# Shaping a helical minibinder for a bacterial transpeptidase

The target is a transpeptidase from a Rickettsiales bacterium, possibly a single domain of the full protein. The site is a surface of strands and loops, where aromatic side chains lie among basic ones.

Target sequence: MNLFVKKSHKKNITYVWHEKKKFICFVGKNGIGFKKREGDLITPKGRFKLIKIFYKKKELNQINTIIPKVEIKKNFAWCTDSRNKKYNSLISKPYGCEYEDLFRKDNLYDIFIILDFNYNSPIKYKGSAIFLHCSESKTKFTEGCIAMSKKDLLKLIPHITSSSNLIIN

Starting binder, 66 residues: SRERREELVEQLIRLGERFVKVAKRFKKEFKKDGGNPEALEEIFEEFMFIYMDIIDVIEELKEDLQ

Co-folded model of the target and the binder:
């Protein structure tokens, strides 16, 4: 079963579609397009596998999934350093690279799903850390991820399988 | 407005033309001994994007007519 991300031009709203249902989502400040480098604020256009779910312990009882799931520990981070061997993968602190902390004080990473954008044998500088994650009430755009309400994300998760794609256009 | 309604009707016509074009690709691909799975998947994804655009246009037309 596939999920689709598409902007509605007439309403200037982006949606995640599952079958006939659509859910509001937020994408990179510079929109959907060809992602050229880290920090370009673009959500990558393409077809991506949903690889595994990361979650804070408090969310465990709400997650019903057949894809791999990983509890977020306080020392978990995501390597965003294109010069490092661990570029675009999970690391445990302390680690000598540029990284993004995964155990956040806000609710954005209460639950997130990693996409396979630049994931297998990552191309240096192309971009890293593209997730489907939670939004908050004040969320208006991301740095390149796809954000949606936790409630809506939890509705989608049971339908995601190892053969599912997030198709972003 | 009248101008906006005409624009939406023209968009709907263009989406119909695009649908026929994709359906012809599907027909051609299917004749190739049941079709290439990757090509068929791309064709079905294009149908889904056309569907989403049609729904957007129809919703706006309904709002404008009320």
């Amino acid at each position: 079963m596939n999920l689709f991300v598409k902007k509605s031009h007439k309403k200037n709203i982006t949606y995640v579609w599952h079958e006939k249902k659509k859910f509001i989502c937020f994408v990179g400040k510079n929109g959907i397009g060809f992602k050229k480098r880290e920090g370009d604020l673009i959500t990558p256009k393409g077809r991506f596998k949903l690889i595994k779910i990361f979650y804070k312990k408090k969310e465990l009882n709400q997650i019903n999934t057949i894809i791999p799931k990983v509890e977020i520990k306080k020392n978990f981070a995501w390597c965003t350093d294109s010069r490092n061997k661990k570029y675009n993968s999970l690391i445990s602190k302390p680690y000598g690279c540029e990284y993004e902390d995964l155990f956040r004080k806000d609710n954005l990473y209460d639950i997130f799903i990693i996409l396979d954008f630049n994931y297998n044998s990552p191309i240096k500088y192309k971009g890293s850390a593209i997730f489907l994650h939670c939004s908050e009430s004040k969320t208006k755009f991301t740095e390149g991820c796809i954000a949606m309400s936790k409630k809506d994300l939890l509705k989608l998760i049971p339908h995601i399988t190892s053969s599912s794609n997030l198709i972003i256009n | 407005s009248r101008e906006r309604r005409e624009e939406l009707v023209e968009q709907l016509i263009r989406l119909g033309e695009r649908f026929v074009k994709v359906a012809k690709r599907f027909k051609k691909e299917f004749k190739k001994d049941g079709g290439n799975p990757e090509a068929l998947e791309e064709i079905f994804e294009e149908f889904m994007f056309i569907y989403m655009d049609i729904i957007d246009v129809i919703e706006e037309l309904k709002e404008d007519l009320q």

The target's strands supply F4, K6, Y15, W17, K22, R47 and I167, and its loops add S8, H9, K10, K20 and N169. The binder faces them mainly with its second helix. All structures and effects on binding here are a model's predictions, plausible but not measured. Each candidate is made from, and compared with, the best design so far, called the template. Changes always refer to binder residues.

## Candidate 1: F49L

Problem: F49, in helix 2, rests against the target's F4, K6, I167 and N169. Can leucine replace its ring?

Solution: Predicted affinity holds level, and the template keeps F49. Leucine loses target I167 but retains the other partners, while binder V57 picks up target H9. A smaller hydrophobic group seems sufficient here.

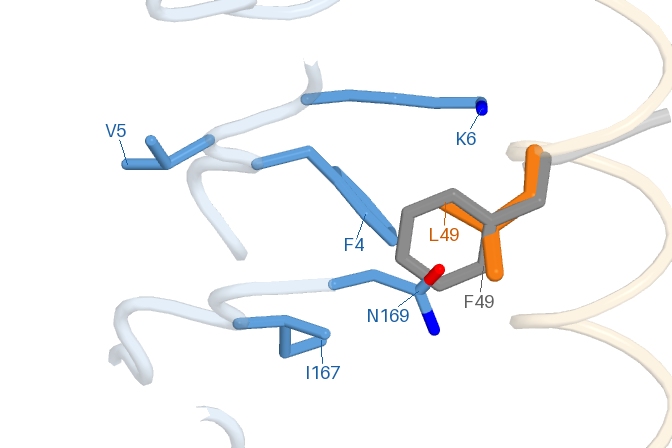
F49L beside target F4, K6, I167 and N169, with the old side chain gray, the new one orange and target residues blue. In every panel, a dashed line is a polar contact in that particular model; the discussion ignores those that don't recur across predictions.

## Candidate 2: E45D/D56E

Problem: In helix 2, E45 forms a salt bridge with target R47 and touches target F4 and I167. D56 hydrogen-bonds to target S8 and pairs with target K22. What follows from shortening one acid and lengthening the other?

Solution: The candidate is predicted to bind better and becomes the template. D45 keeps the same partners. E56 retains the S8 bond, trades K22 for K6, and lies against the target's S8, H9, Y15 and W17. Its longer reach is a plausible cause, although neither change is tested alone.

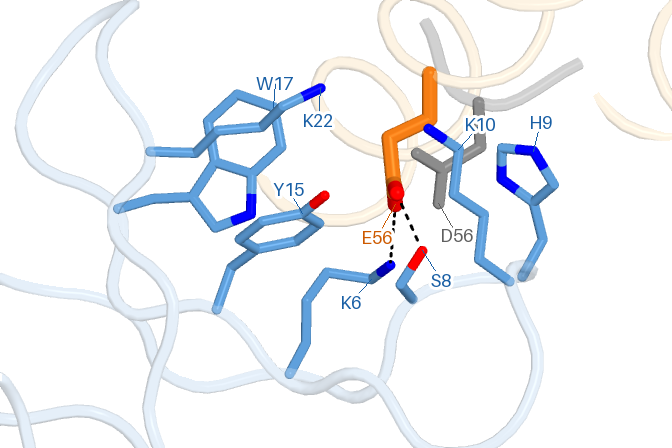
D56E among target K6, S8, H9, Y15, W17 and K22.

## Candidate 3: M48F/F49T/I55W/V57Q

Problem: Along helix 2, M48 meets target F4, F49 covers the target patch around F4 and I167, I55 meets target W17, and V57 grazes target H9. How does this face respond to reshaping?

Solution: The modelled interaction gets weaker, so the template stands. The binder can no longer be placed reliably. Added bulk at 48 and 55, or lost hydrophobic cover at 49, could be responsible.

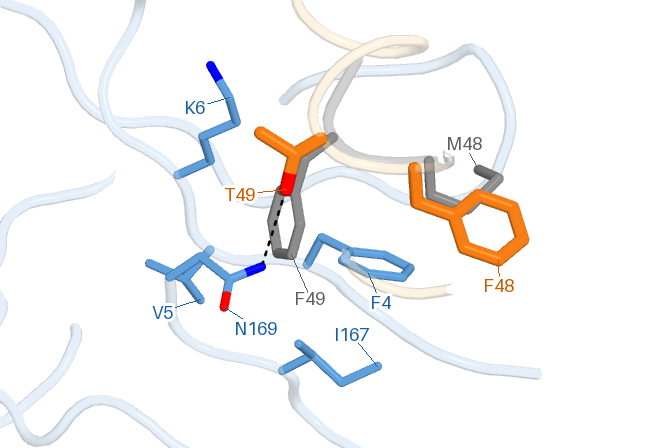
F49T and M48F near target F4, K6, I167 and N169.

## Candidate 4: M52L

Problem: M52, in the middle of the binding face, contacts the target's F4, K6 and W17. Does a branched side chain suit this spot?

Solution: Predicted affinity rises, and L52 enters the template. Leucine keeps the same partners, and binder D53 now also nestles against target K6. Being less flexible than methionine, leucine may fit between the aromatic rings at a smaller cost in lost motion.

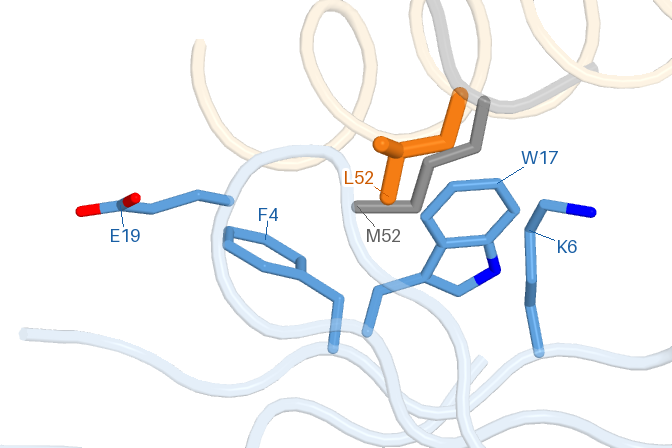
M52L with target F4, K6, W17 and E19.

## Candidate 5: F49H

Problem: F49 lies over the target's F4, K6, I167 and N169. Will histidine's ring do the same job?

Solution: This candidate is predicted to bind far worse and is dropped. No dependable binding arrangement emerges. Since leucine is tolerated, the position probably needs hydrophobicity more than a ring, and histidine's polar nitrogens would suit it poorly.

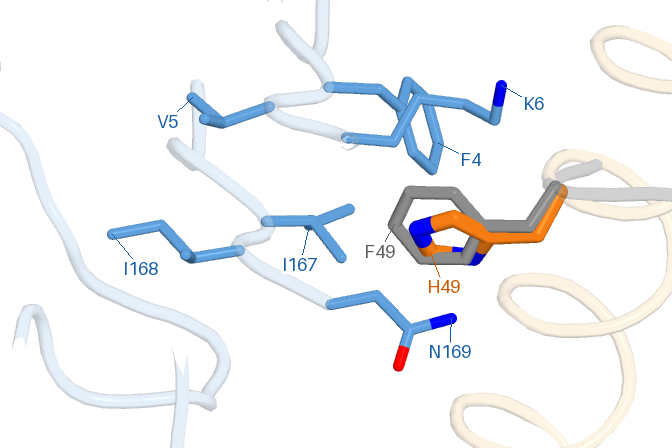
F49H facing target F4, K6, I167, I168 and N169.

## Candidate 6: Q11M

Problem: Q11, in helix 1, only brushes target H9. What does methionine do there?

Solution: The change is expected to enhance affinity and is carried forward. M11 settles against target H9, although binder L52 loses touch with target K6. A flexible nonpolar chain likely covers the histidine ring better than an amide does.

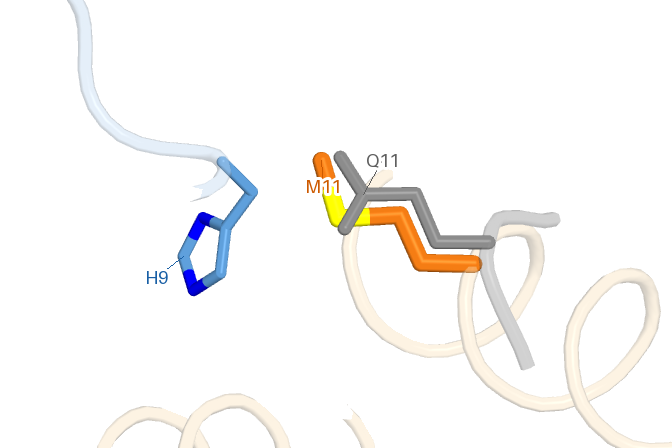
Q11M next to target H9.

## Candidate 7: E59Q/E60D

Problem: Late in helix 2, E59 forms a salt bridge with target K22, and E60 hydrogen-bonds to target H9. What if the first is neutralized and the second shortened?

Solution: The score is essentially unchanged, and so is the template. Q59 hydrogen-bonds to target K22, while D60 keeps target H9 and adds a salt bridge with target K10. The lost and gained charge pairs may cancel.

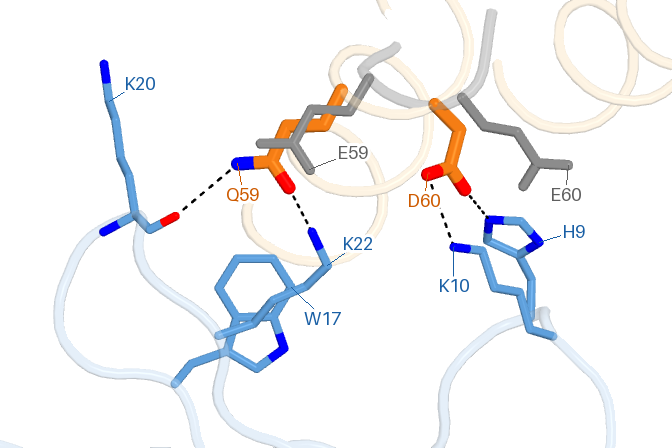
E60D and E59Q near target H9, K10, K20 and K22.

## Candidate 8: L15N/E41Q/E59Q/E60D

Problem: The same pair, facing target K22 and H9, returns with two companions. L15, in helix 1, has no lasting target partner, and E41, in helix 2, touches and forms a salt bridge with target R47. How does the combination fare?

Solution: The modelled interaction gets stronger, and all four changes join the template. Q59 bonds to target K22 and the backbone of target K20, and D60 again engages target H9 and K10. Q41 still touches target R47 without the salt bridge, N15 stays off the interface, and binder I55 loses target K20. Because the pair alone was neutral, L15N or E41Q probably contributes, but their effects cannot be separated.

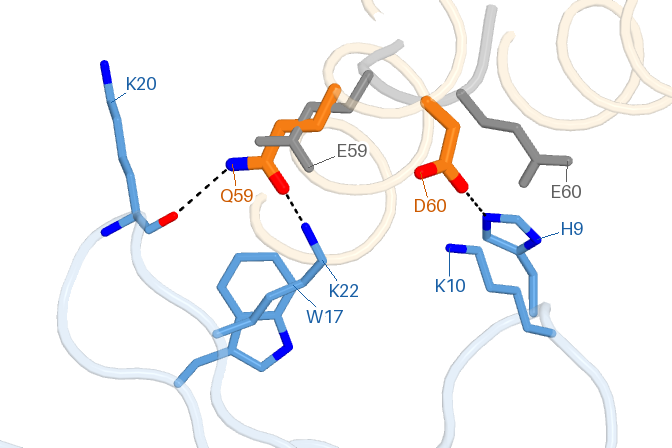
E59Q and E60D alongside target H9, K10, K20 and K22.

## Candidate 9: F47L/I55V

Problem: In helix 2, F47 makes no regular contact with the target, while I55 leans on target W17. What comes of making both smaller?

Solution: The result is superior by the score and becomes the template. V55 touches both W17 and K20 of the target, and L47 remains uninvolved. Binder D53 no longer nestles against target K6, though their salt bridge survives. Valine may let the helix sit more comfortably, but F47L could also act through the binder's own fold.

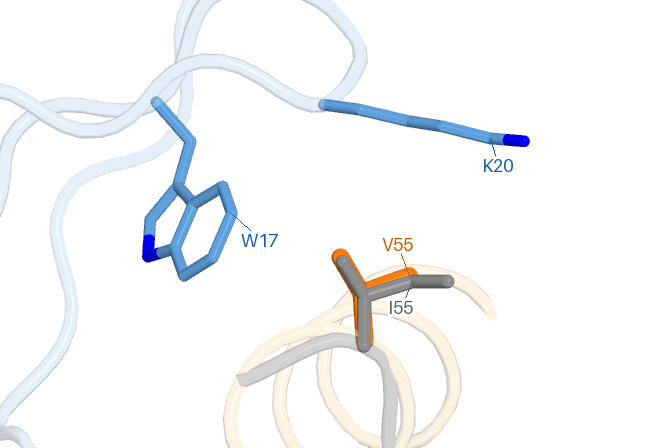
I55V beside target W17 and K20.

## Candidate 10: I58L

Problem: I58, in helix 2, has no consistent target partner. Does moving its branch point matter?

Solution: Predicted binding is about the same, and I58 stays. Leucine also misses the target, which probably explains the indifference.

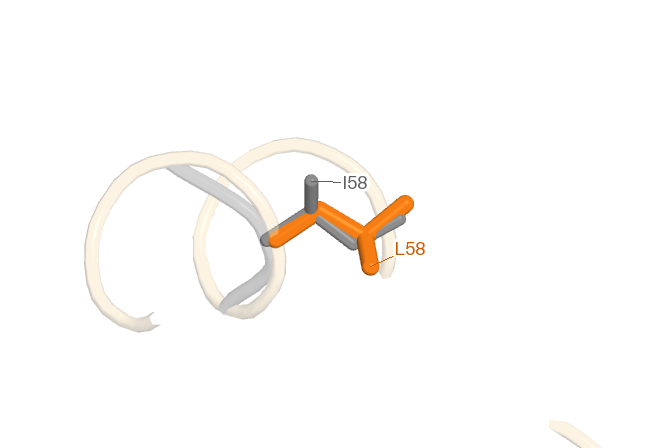
I58L, with no target residue close enough to draw.

## Candidate 11: E17Q

Problem: E17 sits in helix 1, outside the interface. What does removing its charge do?

Solution: The modelled interaction is much as before, so the change is not kept. Q17 finds no partner either, suggesting that this charge matters little to the lysine-rich site.

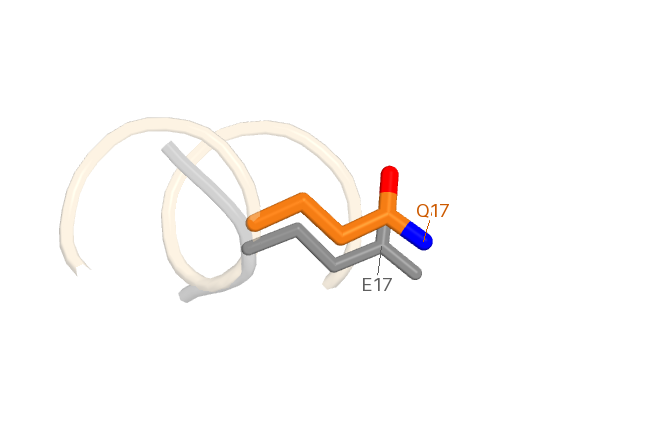
E17Q, with no target residue near enough to show.

## Candidate 12: M11F/D45T/Y51N/E56L

Problem: M11 covers target H9, D45 contacts target R47 and I167, and Y51 skims target K20. E56 bonds to target K6 and S8 while lying against target H9, Y15 and W17. What happens when all four are replaced?

Solution: Predicted affinity falls sharply, and the template is retained. The model cannot settle on a trustworthy complex. Removing two acids from a basic surface is a reasonable suspect, but this candidate cannot single out any change.

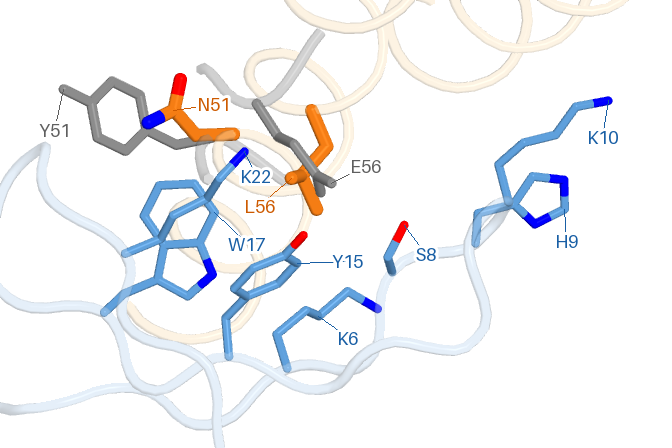
E56L and Y51N near target K6, S8, H9, Y15 and W17.

## Candidate 13: E42A

Problem: E42, early in helix 2, does not regularly reach the target. Will alanine serve?

Solution: The score hardly moves, and E42 remains. A42 makes no contact. Binder R4 is no longer close to the like-charged target K10, but that relief brings no evident benefit.

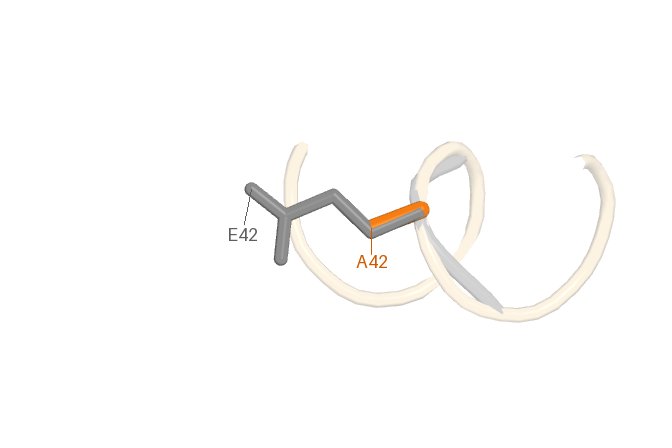
E42A, with no target residue within drawing range.

## Candidate 14: D53S/I58L

Problem: In helix 2, D53 forms a salt bridge with target K6, while I58 is off the interface. How do serine and leucine compare?

Solution: The candidate is predicted to bind about equally well and is not adopted. S53 hydrogen-bonds to target K6, L58 has no partner, and binder E56 loses its own K6 salt bridge. A neutral polar partner appears adequate for this lysine.

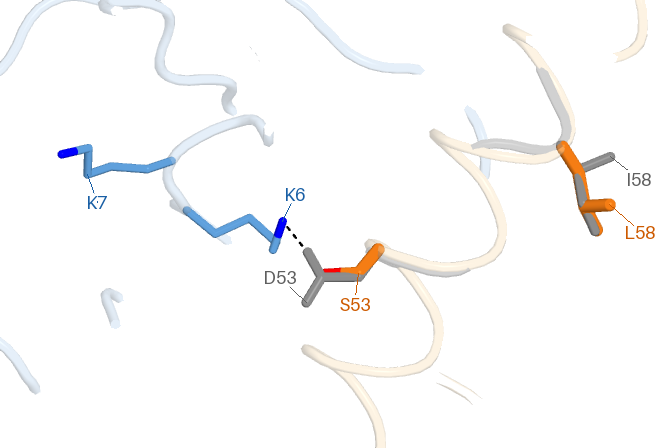
D53S and I58L, shown with target K6 and K7.

## Candidate 15: M48I/F49W/V55W/D60H

Problem: M48 touches target F4, and F49 spans the target's F4, K6, I167, I168 and N169. V55 meets target W17 and K20, and D60 bonds to target H9 and K10. What does this set, with its two tryptophans, do to helix 2?

Solution: It is expected to reduce affinity greatly, and none of it is kept. The binder's placement becomes uncertain. The tryptophans may crowd the interface, though the branching at 48 or the lost acid at 60 could matter too.

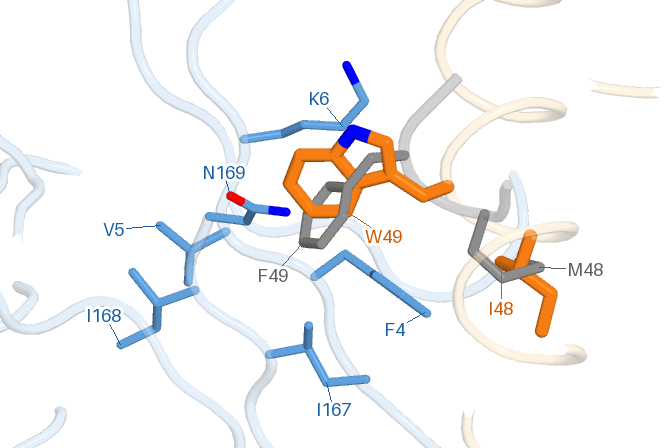
F49W and M48I by target F4, K6, I167, I168 and N169.

## Candidate 16: V9M

Problem: V9, in helix 1, lacks a stable target contact. Does a longer side chain find one?

Solution: Predicted affinity is steady, and the template keeps valine. M9 also stays clear of the target.

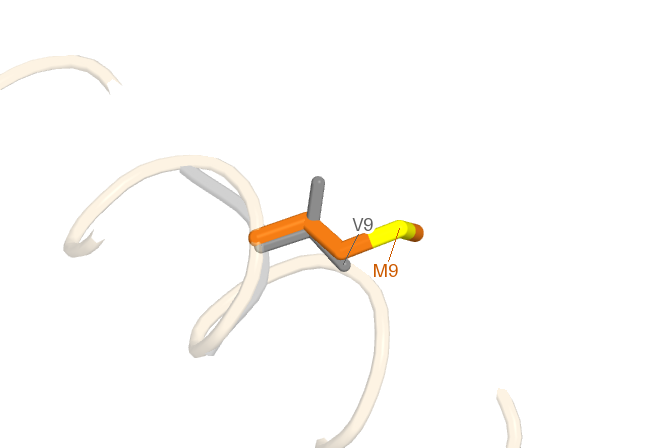
V9M, with no target residue close enough to appear.

## Candidate 17: E42A/D53S

Problem: E42 has no partner, and D53 pairs with target K6. What is the effect of removing both acids together?

Solution: The two designs are comparable by the score, so the template stands. A42 touches nothing on the target, S53 hydrogen-bonds to target K6, and binder E56 again loses that lysine. Charge pairing with K6 looks dispensable.

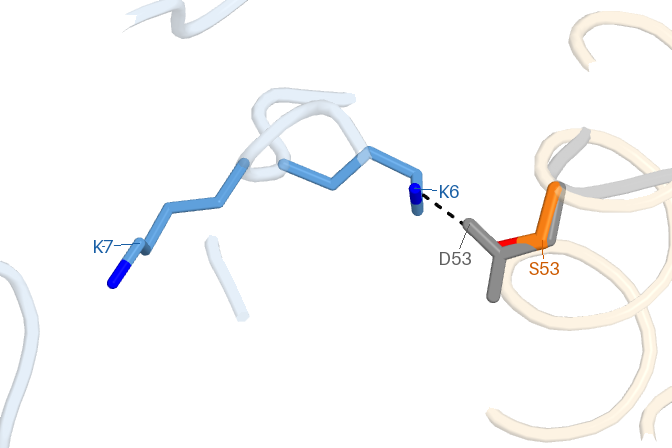
D53S with target K6 and K7.

## Candidate 18: E56L

Problem: E56 bonds to the target's K6 and S8 and lies against its H9, Y15 and W17. Among those rings, how does leucine do on its own?

Solution: The modelled interaction gets much weaker, and E56 stays. Leucine touches the target's H9, Y15, W17 and K22 but loses both polar links. Binder V55 also loses target K20, and binder R4 moves away from target K10. Since the K6 bridge has been lost harmlessly before, the likelier cost is the missing S8 hydrogen bond, or a nonpolar group amid polar and basic neighbors. This change could account for much of candidate 12's decline.

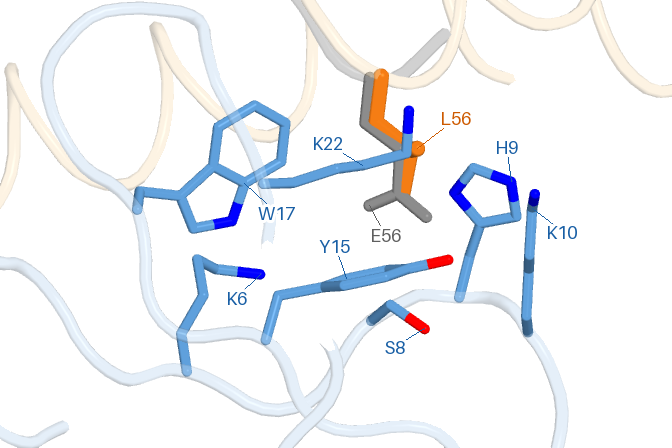
E56L among target K6, S8, H9, Y15, W17 and K22.

## Candidate 19: R5L/R18K

Problem: R5 and R18, both in helix 1, have no persistent target partners. What does replacing them do?

Solution: Predicted binding shows no real shift, and both arginines remain. Neither new residue engages the target. Binder E56 loses its salt bridge with target K6, again without apparent cost.

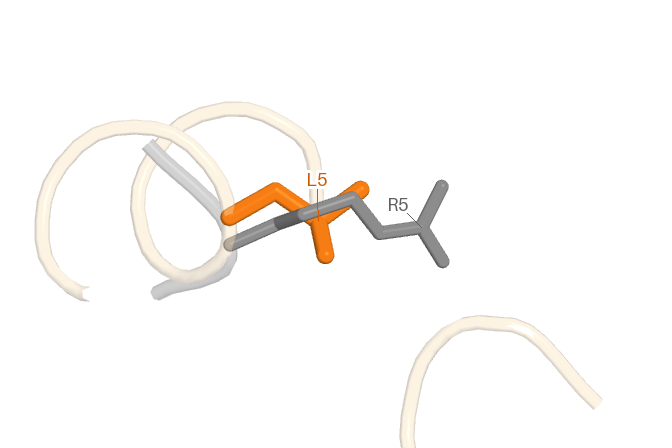
R5L, with no target residue nearby to draw.

## The resulting design

The best design overall is candidate 9, which carries Q11M/L15N/E41Q/E45D/F47L/M52L/I55V/D56E/E59Q/E60D. It is predicted to bind far better than the starting binder, with a confidently modelled interface.

Final sequence: SRERREELVEMLIRNGERFVKVAKRFKKEFKKDGGNPEALQEIFDELMFIYLDIVEVIQDLKEDLQ

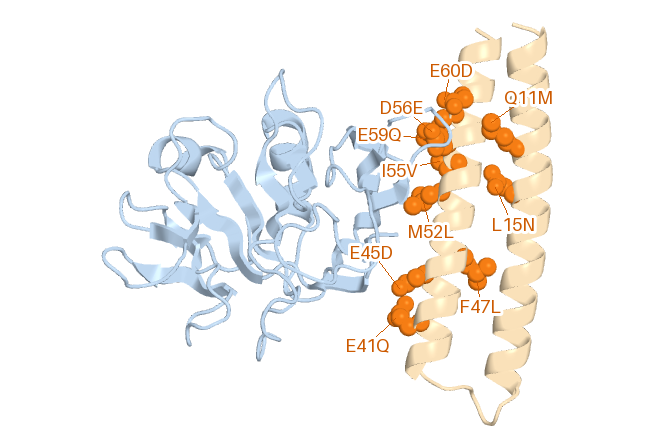
The final complex, with the target pale blue, the binder pale orange and side chains that differ from the start as orange spheres.

## What this target wants

The predictions favor a helix with a moderately sized hydrophobic stripe. Binder M48, F49, L52 and V55 cover the target's F4, I167 and W17. Position 49 accepts phenylalanine or leucine, and leucine is preferred to methionine at 52. From helix 1, methionine at 11 adds cover for target H9.

Polar groups border that stripe. The clearest preference is for glutamate at 56, which bonds to target S8 while lying along the nearby rings. Binder Q41 and D45 face target R47, Q59 bonds to target K20 and K22, and D60 engages target H9 and K10, although these residues were adopted only in combinations. Position 53 can meet target K6 with aspartate or serine.

The predictions argue against histidine at 49 and leucine at 56. Tryptophan at 49 or 55 is also suspect, though it appears only alongside other changes. Substitutions confined to positions away from the interface, such as binder 5, 9, 17, 18, 42 and 58, make little predicted difference.